The starting design is an 88-residue, three-helix minibinder set against a phosphoribosyltransferase domain-containing protein from Actinomycetota. All structures and effects of sequence changes here are inferred by computation, not measured.

Target sequence: MTTSSPGDRDGSGDPDGAIGSGGPDREVLTWSTFGQAVRDLASAIARDGYRPAVMLGIARGGLPLAAGLAYALDVKETATINVEFYTGVDSRLPEPVVLAPSVDLSELAGRDVLVVDDVADTGRTLGVVVRMCAEAGVRARAAVVYRKPTTTLAPEYAWKETDRWIDFPWSVQGPVPELGAALPSA

Starting binder: MKPYTEEQAEEKIFDGFFFAYLIARFELRKTGSKEAAKKLYEESLSDPQKVYDYLKERSDTSKSFEEEKEEFFELFEEELEKELKKLQ

The binder's first helix lies across the site, with Lys12 pairing with target Asp16 and Asp121, Asp15 with target Arg124, and Arg25 with target Glu95. Helix 2 rests on the target loop around Thr150, and helix 3 meets the target loop from Asp90 to Leu93. Each candidate makes its replacements in the best binder design so far.

Q: How would you characterise the impact of Gln8Val and Leu75Ile on the bound state?

A: The modelled bound state is essentially unaltered, so the starting design stays. In helix 1, Val8 gives up glutamine's contact with target Asp16. In helix 3, Ile75 sits against target Arg92 and Leu93 as leucine does, which suggests that a similar hydrophobic side chain can serve there.

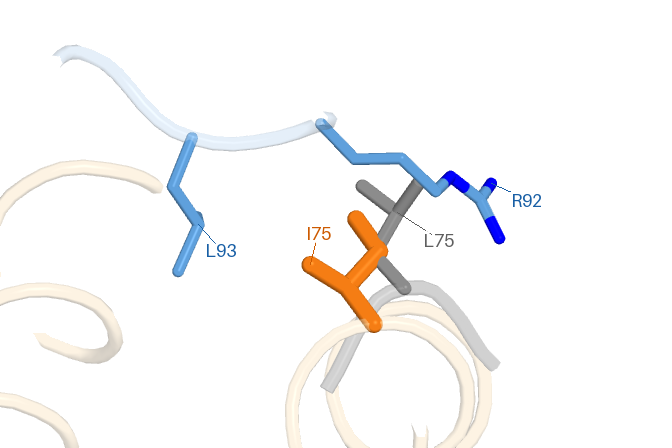
Leu75Ile beside target Arg92 and Leu93, with the old side chain gray, the new one orange and target residues blue. Here and below, any dashes link polar atoms that lie close in one sampled model; the discussion ignores those that don't recur across predictions.

Q: In what direction, if any, would Pro3Ile and Gly16Val move binding?

A: Sharply downward, by prediction. Beforehand, Pro3 in the opening loop touches target Ala18 and shares a backbone hydrogen bond with target Ile19, while Gly16 in helix 1 grazes target Thr152. Valine might crowd that spot, but the candidate cannot be placed reliably, so the cause is uncertain.

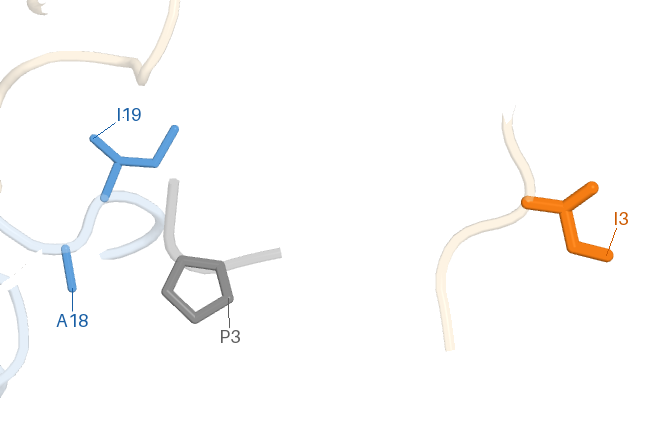
Pro3Ile overlaid on the earlier design's pose, near target Ala18 and Ile19.

Q: Is binding diminished with Asp15Ala, Gly16Ala and Phe26Met?

A: Yes, predicted binding is greatly diminished, and no dependable arrangement emerges. Alanine cannot supply Asp15's hydrogen bond to target Thr122 or its salt bridge to target Arg124. That loss may matter, but helix 1 also gains bulk at position 16 and loses the ring resting on target Glu135.

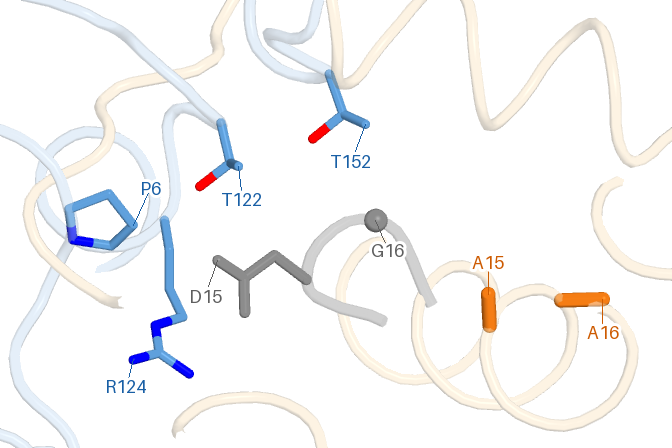
Asp15Ala and Gly16Ala overlaid on the earlier pose, near target Thr122, Arg124 and Thr152.

Q: Does the Met1Tyr, Val51His candidate bind less well than the best design so far?

A: Yes, it is expected to bind far less well. Met1, at the binder's tip, has no lasting target contact, whereas Val51 in helix 2 leans on target Thr150. A larger, more polar histidine may fit poorly there, though the new placement is too uncertain to tell.

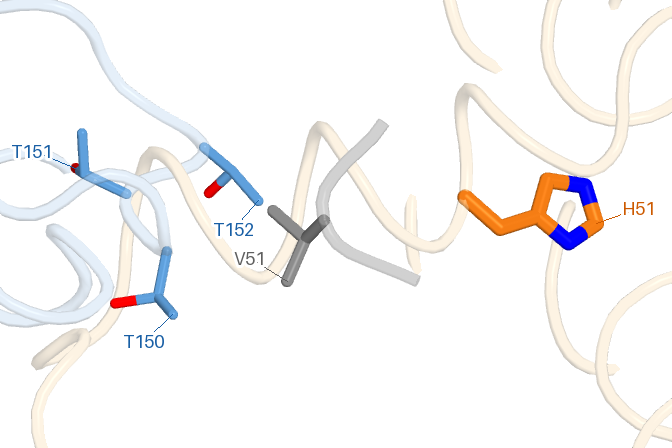
Val51His overlaid on the earlier pose, beside target Thr150, Thr151 and Thr152.

Q: Is Phe18Trp with Leu22Phe affinity-enhancing, affinity-reducing or neutral?

A: It is predicted to be affinity-enhancing, and both helix 1 replacements carry forward. Trp18 keeps phenylalanine's contacts with target Phe85, Leu93, Pro94 and Arg124, adds target Pro96 and Val128, and hydrogen-bonds to the target backbone at Pro94. Where Leu22 only brushes target Val128, Phe22 settles against target Pro96, Val128 and Arg131. Together, the larger aromatics probably fill this largely nonpolar patch more completely.

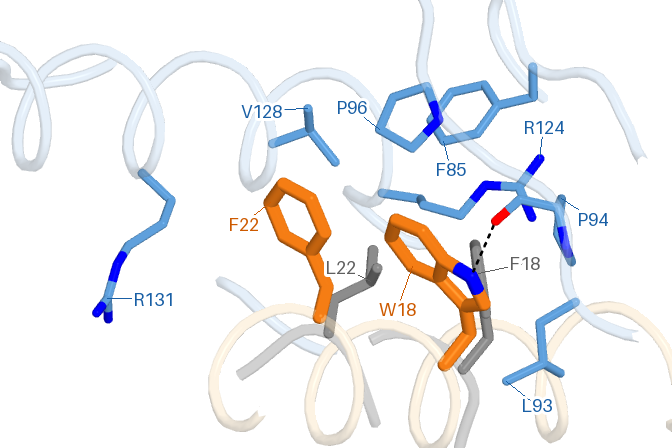
Phe18Trp and Leu22Phe among target Phe85, Leu93, Pro94, Pro96, Arg124, Val128 and Arg131.

Q: Do Leu55His and Glu79Ile make the association less stable?

A: Yes, the computed association is far less stable, with no trustworthy bound structure. Leu55 in helix 2 normally touches target Thr150, and Glu79 in helix 3 hydrogen-bonds to target Ser91 and the backbone of target Arg92. Histidine may disturb the packing, and isoleucine's side chain cannot make those bonds; either could contribute.

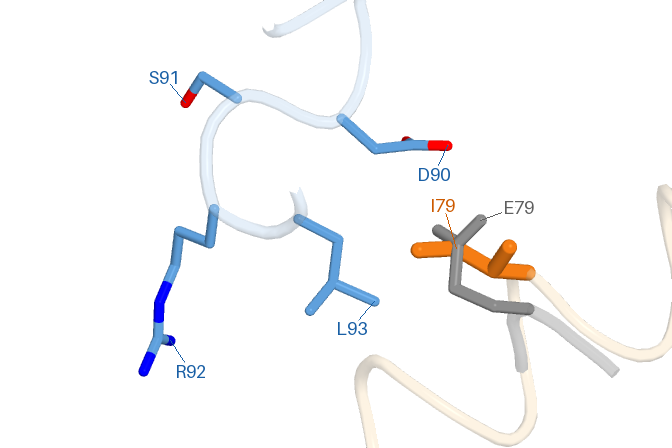
Glu79Ile beside target Asp90, Ser91, Arg92 and Leu93.

Q: What is the impact of Leu75Met and Lys82Glu on the bound state?

A: The predicted bound state hardly changes, and neither helix 3 replacement is kept. Met75 preserves the contacts with target Arg92 and Leu93. Glu82 loses lysine's hydrogen bond to the backbone of target Asp90, which appears dispensable.

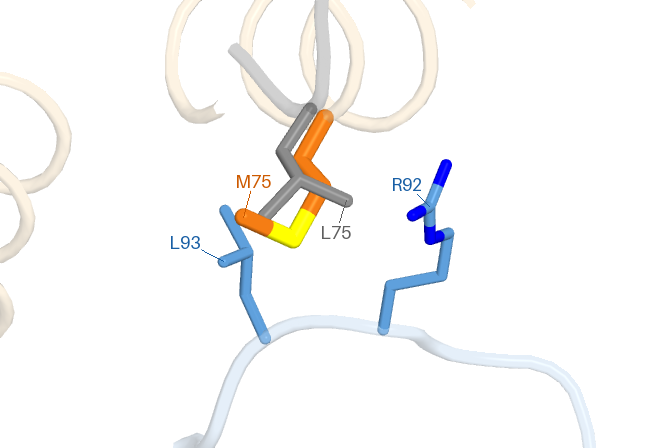
Leu75Met next to target Arg92 and Leu93.

Q: Which way, if any, would Pro3Lys, Asp47Glu and Thr61Val move binding?

A: Upward, as modelled, and all three carry forward. Pro3 by now only skims target Ile19, whereas Lys3 forms a salt bridge with target Asp25 and lies against target Asp163, hydrogen-bonding to its backbone. Glu47 in helix 2 retains the contact with target Thr152, and loop position 61 stays off the interface. A positive charge plausibly suits the acidic patch, though no replacement is tested alone.

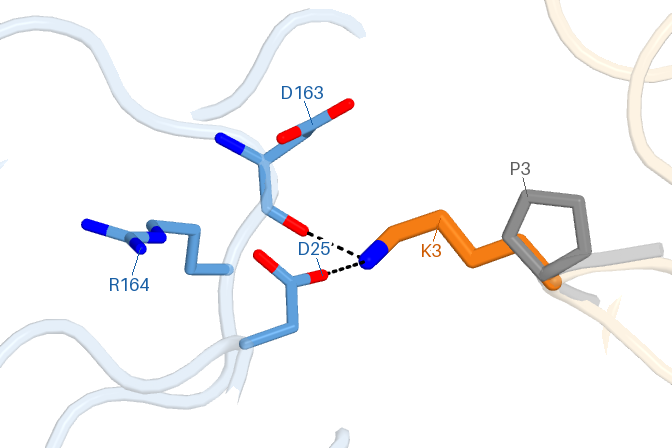
Pro3Lys with target Asp25, Asp163 and Arg164.

Q: Is binding diminished with Phe26Met and Phe72Tyr?

A: No, predicted binding is about the same, and the best design so far stands. Met26 touches target Arg131 and Glu135 as phenylalanine does. In helix 3, Tyr72 lets go of target Leu93, but binder Phe76 takes up that contact, perhaps compensating.

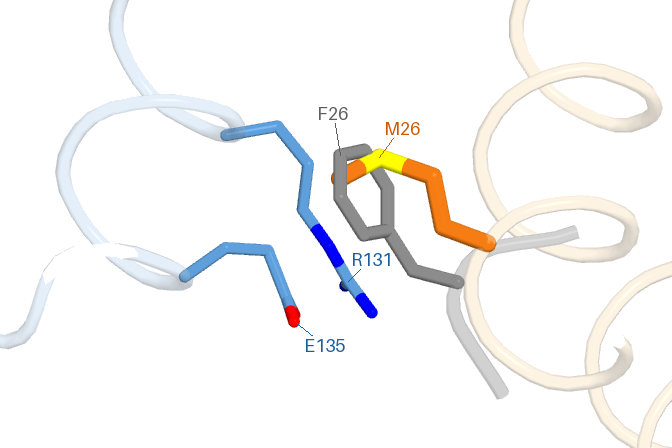
Phe26Met beside target Arg131 and Glu135.

Q: Does the Phe22Val, Pro48Lys candidate bind less well than the best design so far?

A: Yes, less well in the prediction. Val22 loses target Pro96 and Arg131 and scarcely reaches target Val128, so it may be too short. In helix 2, Lys48 gains firmer contact with target Thr152 while binder Glu47 loses its own, which could also matter.

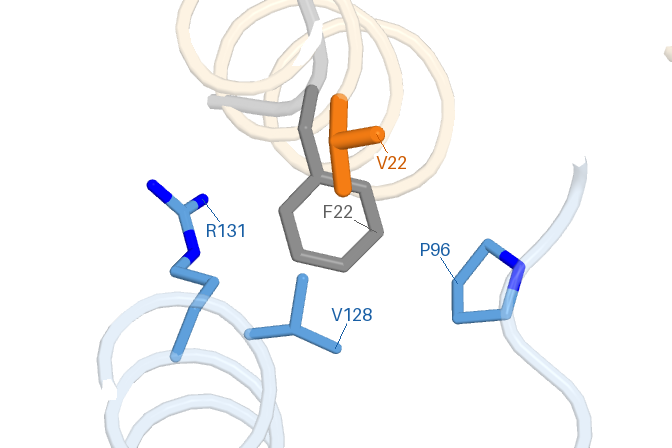
Phe22Val facing target Pro96, Val128 and Arg131.

Q: Is Tyr4Gly with Phe26Met affinity-enhancing, affinity-reducing or neutral?

A: Affinity-reducing, as computed. Met26 again keeps its contacts. Gly4 loses tyrosine's light touch on target Asp16, Thr150 and Asp163, and neighbouring binder Lys3 disengages from target Asp25 and Asp163. One possible reading is that flexible glycine loosens the opening loop.

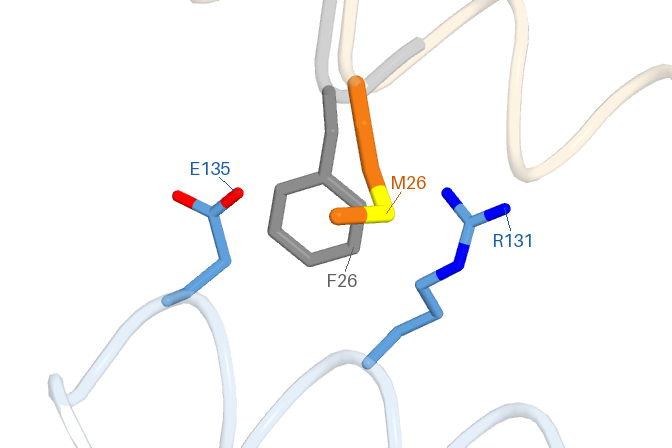
Phe26Met with target Arg131 and Glu135.

Q: Do Asp15Asn and Tyr21Asp make the association less stable?

A: Yes, the modelled association becomes much less stable. Neutral Asn15 hydrogen-bonds to target Arg124 but loses the salt bridge, along with the hydrogen bond to target Thr122. Further along helix 1, Asp21 hardly reaches target Leu93, on which tyrosine rests. Lost charge pairing and lost nonpolar cover are both plausible costs.

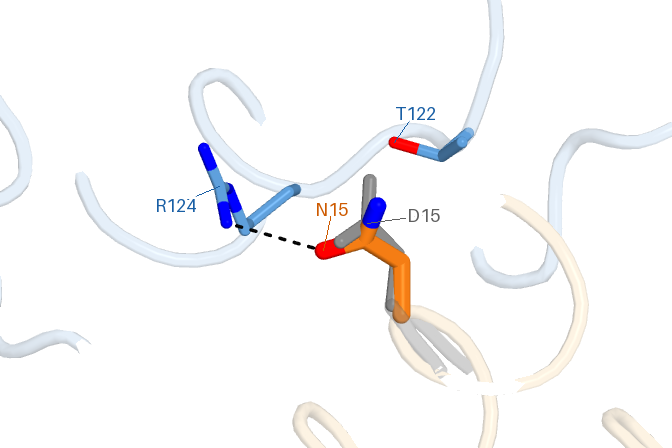
Asp15Asn beside target Thr122 and Arg124.

Q: How do Lys3Arg and Phe72Met affect the bound state?

A: Its predicted stability is about the same, so neither is kept. Arg3 retains the hydrogen bond to the backbone of target Asp163 and pairs with target Asp16 instead of Asp25, though it nears the like charge of target Lys148. Met72 leaves target Leu93, and binder Phe76 again steps in. These exchanges may roughly balance.

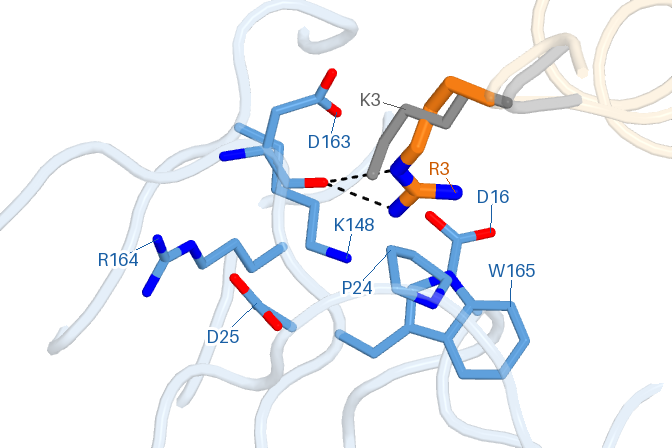
Lys3Arg among target Asp16, Asp25, Lys148 and Asp163.

Q: In what direction, if any, would Asp15Glu and Arg25Tyr move binding?

A: Predicted binding moves downward. Glu15 preserves aspartate's interactions with target Thr122 and Arg124, while Tyr25 forfeits the salt bridge to target Glu95. That is the visible loss, although a cost from the longer glutamate cannot be excluded.

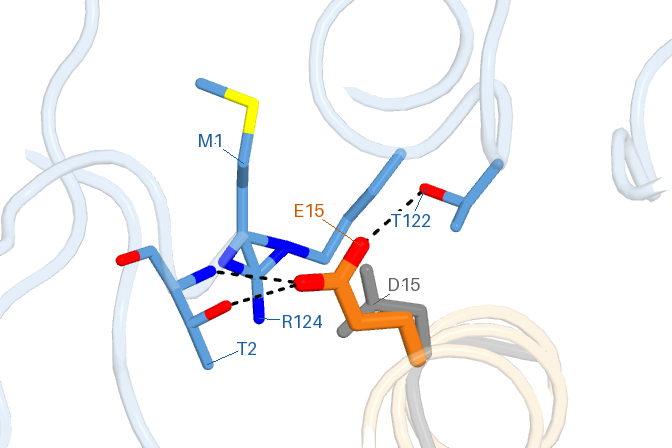
Asp15Glu near target Thr122 and Arg124.

Q: Is binding diminished with Lys3Pro and Val51Ala?

A: Yes, it is expected to be diminished. Restoring proline removes lysine's links to target Asp25 and Asp163. Ala51 still touches target Thr150 but, unlike valine, misses target Thr152. Both losses may contribute.

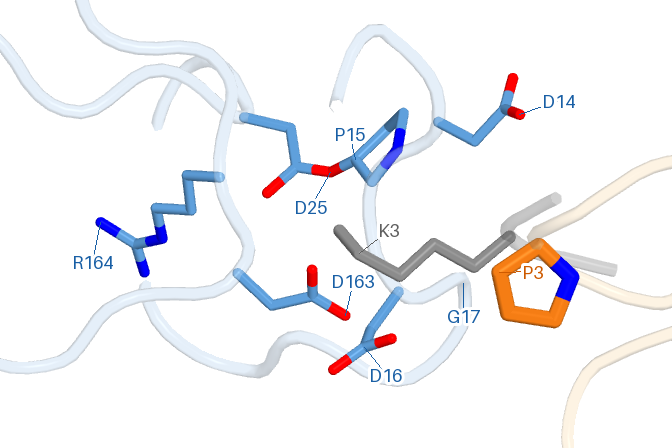
Lys3Pro near target Asp16, Asp25 and Asp163.

Q: Does the Phe19Leu, Lys50Arg candidate bind less well than the best design so far?

A: No, it is predicted to bind better, and both replacements carry forward. Leu19 in helix 1 keeps phenylalanine's contact with target Gly127. In helix 2, Lys50 has no lasting target partner, but Arg50 hydrogen-bonds to the target backbone at Pro149 and Thr151, and binder Pro48 settles on target Thr152. Arginine's broad donor group may secure this loop despite the nearby positive charge of target Arg147, though leucine's share is unknown.

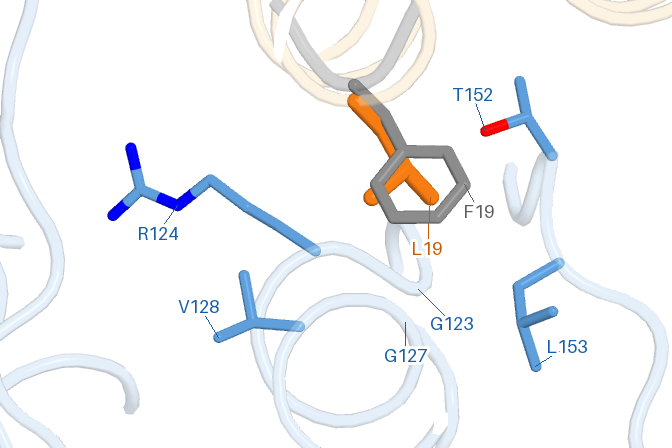
Phe19Leu among target Gly123, Arg124, Gly127, Val128, Thr152 and Leu153.

Q: Is Leu19Ala with Arg25Ile affinity-enhancing, affinity-reducing or neutral?

A: Strongly affinity-reducing, by prediction. Ala19 touches target Leu153 instead of Gly127, and Ile25 cannot form the salt bridge to target Glu95. Binder Trp18 also loses target Leu93, hinting that helix 1 shifts when both side chains shrink.

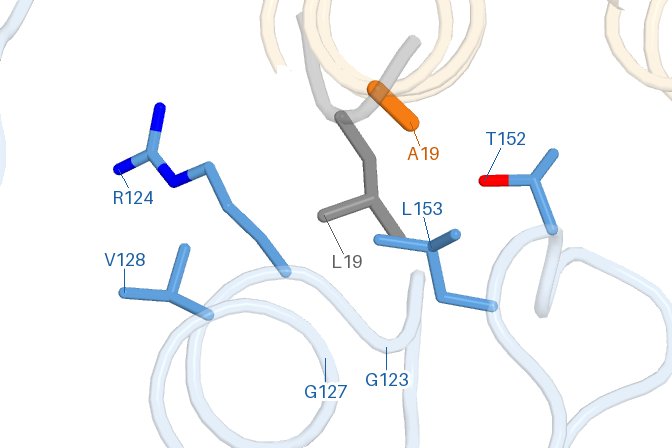
Leu19Ala near target Gly127 and Leu153.

Q: Do Lys3Asn, Trp18Glu and Tyr21Thr make the association less stable?

A: Yes, the computed association is less stable. Asn3 loses target Asp163, while Thr21 still touches target Leu93. Glu18 gains a salt bridge with target Arg124 but gives up target Phe85, Leu93, Pro96 and Val128 and the hydrogen bond to target Pro94. The new charge pair apparently cannot offset the combined losses.

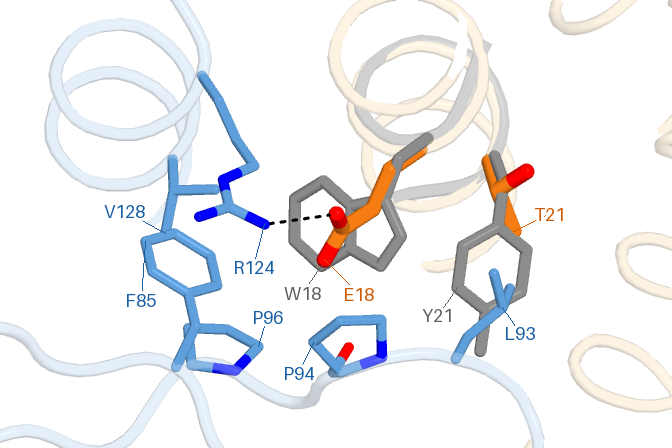
Trp18Glu and Tyr21Thr among target Phe85, Leu93, Pro94, Pro96, Arg124 and Val128.

The best design overall carries Pro3Lys, Phe18Trp, Phe19Leu, Leu22Phe, Asp47Glu, Lys50Arg and Thr61Val. It is predicted to bind far better than the starting design, with a confidently modelled interface.

Final binder: MKKYTEEQAEEKIFDGFWLAYFIARFELRKTGSKEAAKKLYEESLSEPQRVYDYLKERSDVSKSFEEEKEEFFELFEEELEKELKKLQ

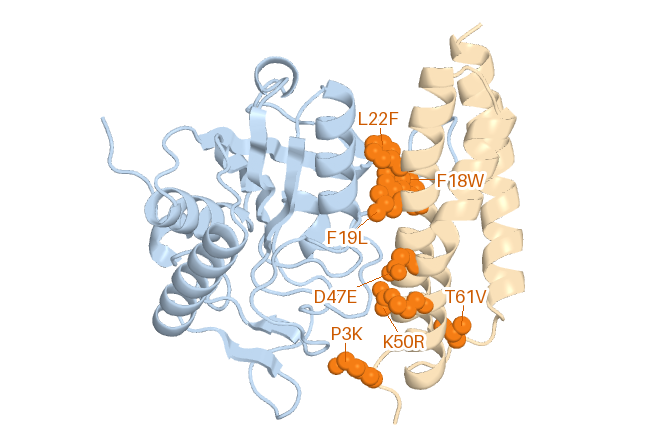
The whole final complex, with the target pale blue, the binder pale orange and side chains that differ from the start as orange spheres.

Against this target, the predictions favor a first helix with large aromatics, Trp18 and Phe22, over the patch around target Pro96 and Val128. Beside them, binder Leu19 covers target Gly127 and binder Tyr21 covers target Leu93. Complementary charges flank this core: binder Asp15 for target Arg124, and binder Arg25 for target Glu95. Elsewhere the predictions favor lysine or arginine at binder position 3 for the acidic patch, Arg50 with hydrophobic Val51 and Leu55 along the target's Thr150 loop, and Glu79 to hydrogen-bond near target Ser91. Binder positions 72, 75 and 82 appear more tolerant.

Because the replacements come in groups, these preferences remain inferences. The changes to avoid appear to be shrinking the hydrophobic core or putting acids into it, removing the charges at binder positions 3, 15 or 25, enlarging binder Gly16, stripping away binder Tyr4, and placing histidine against target Thr150.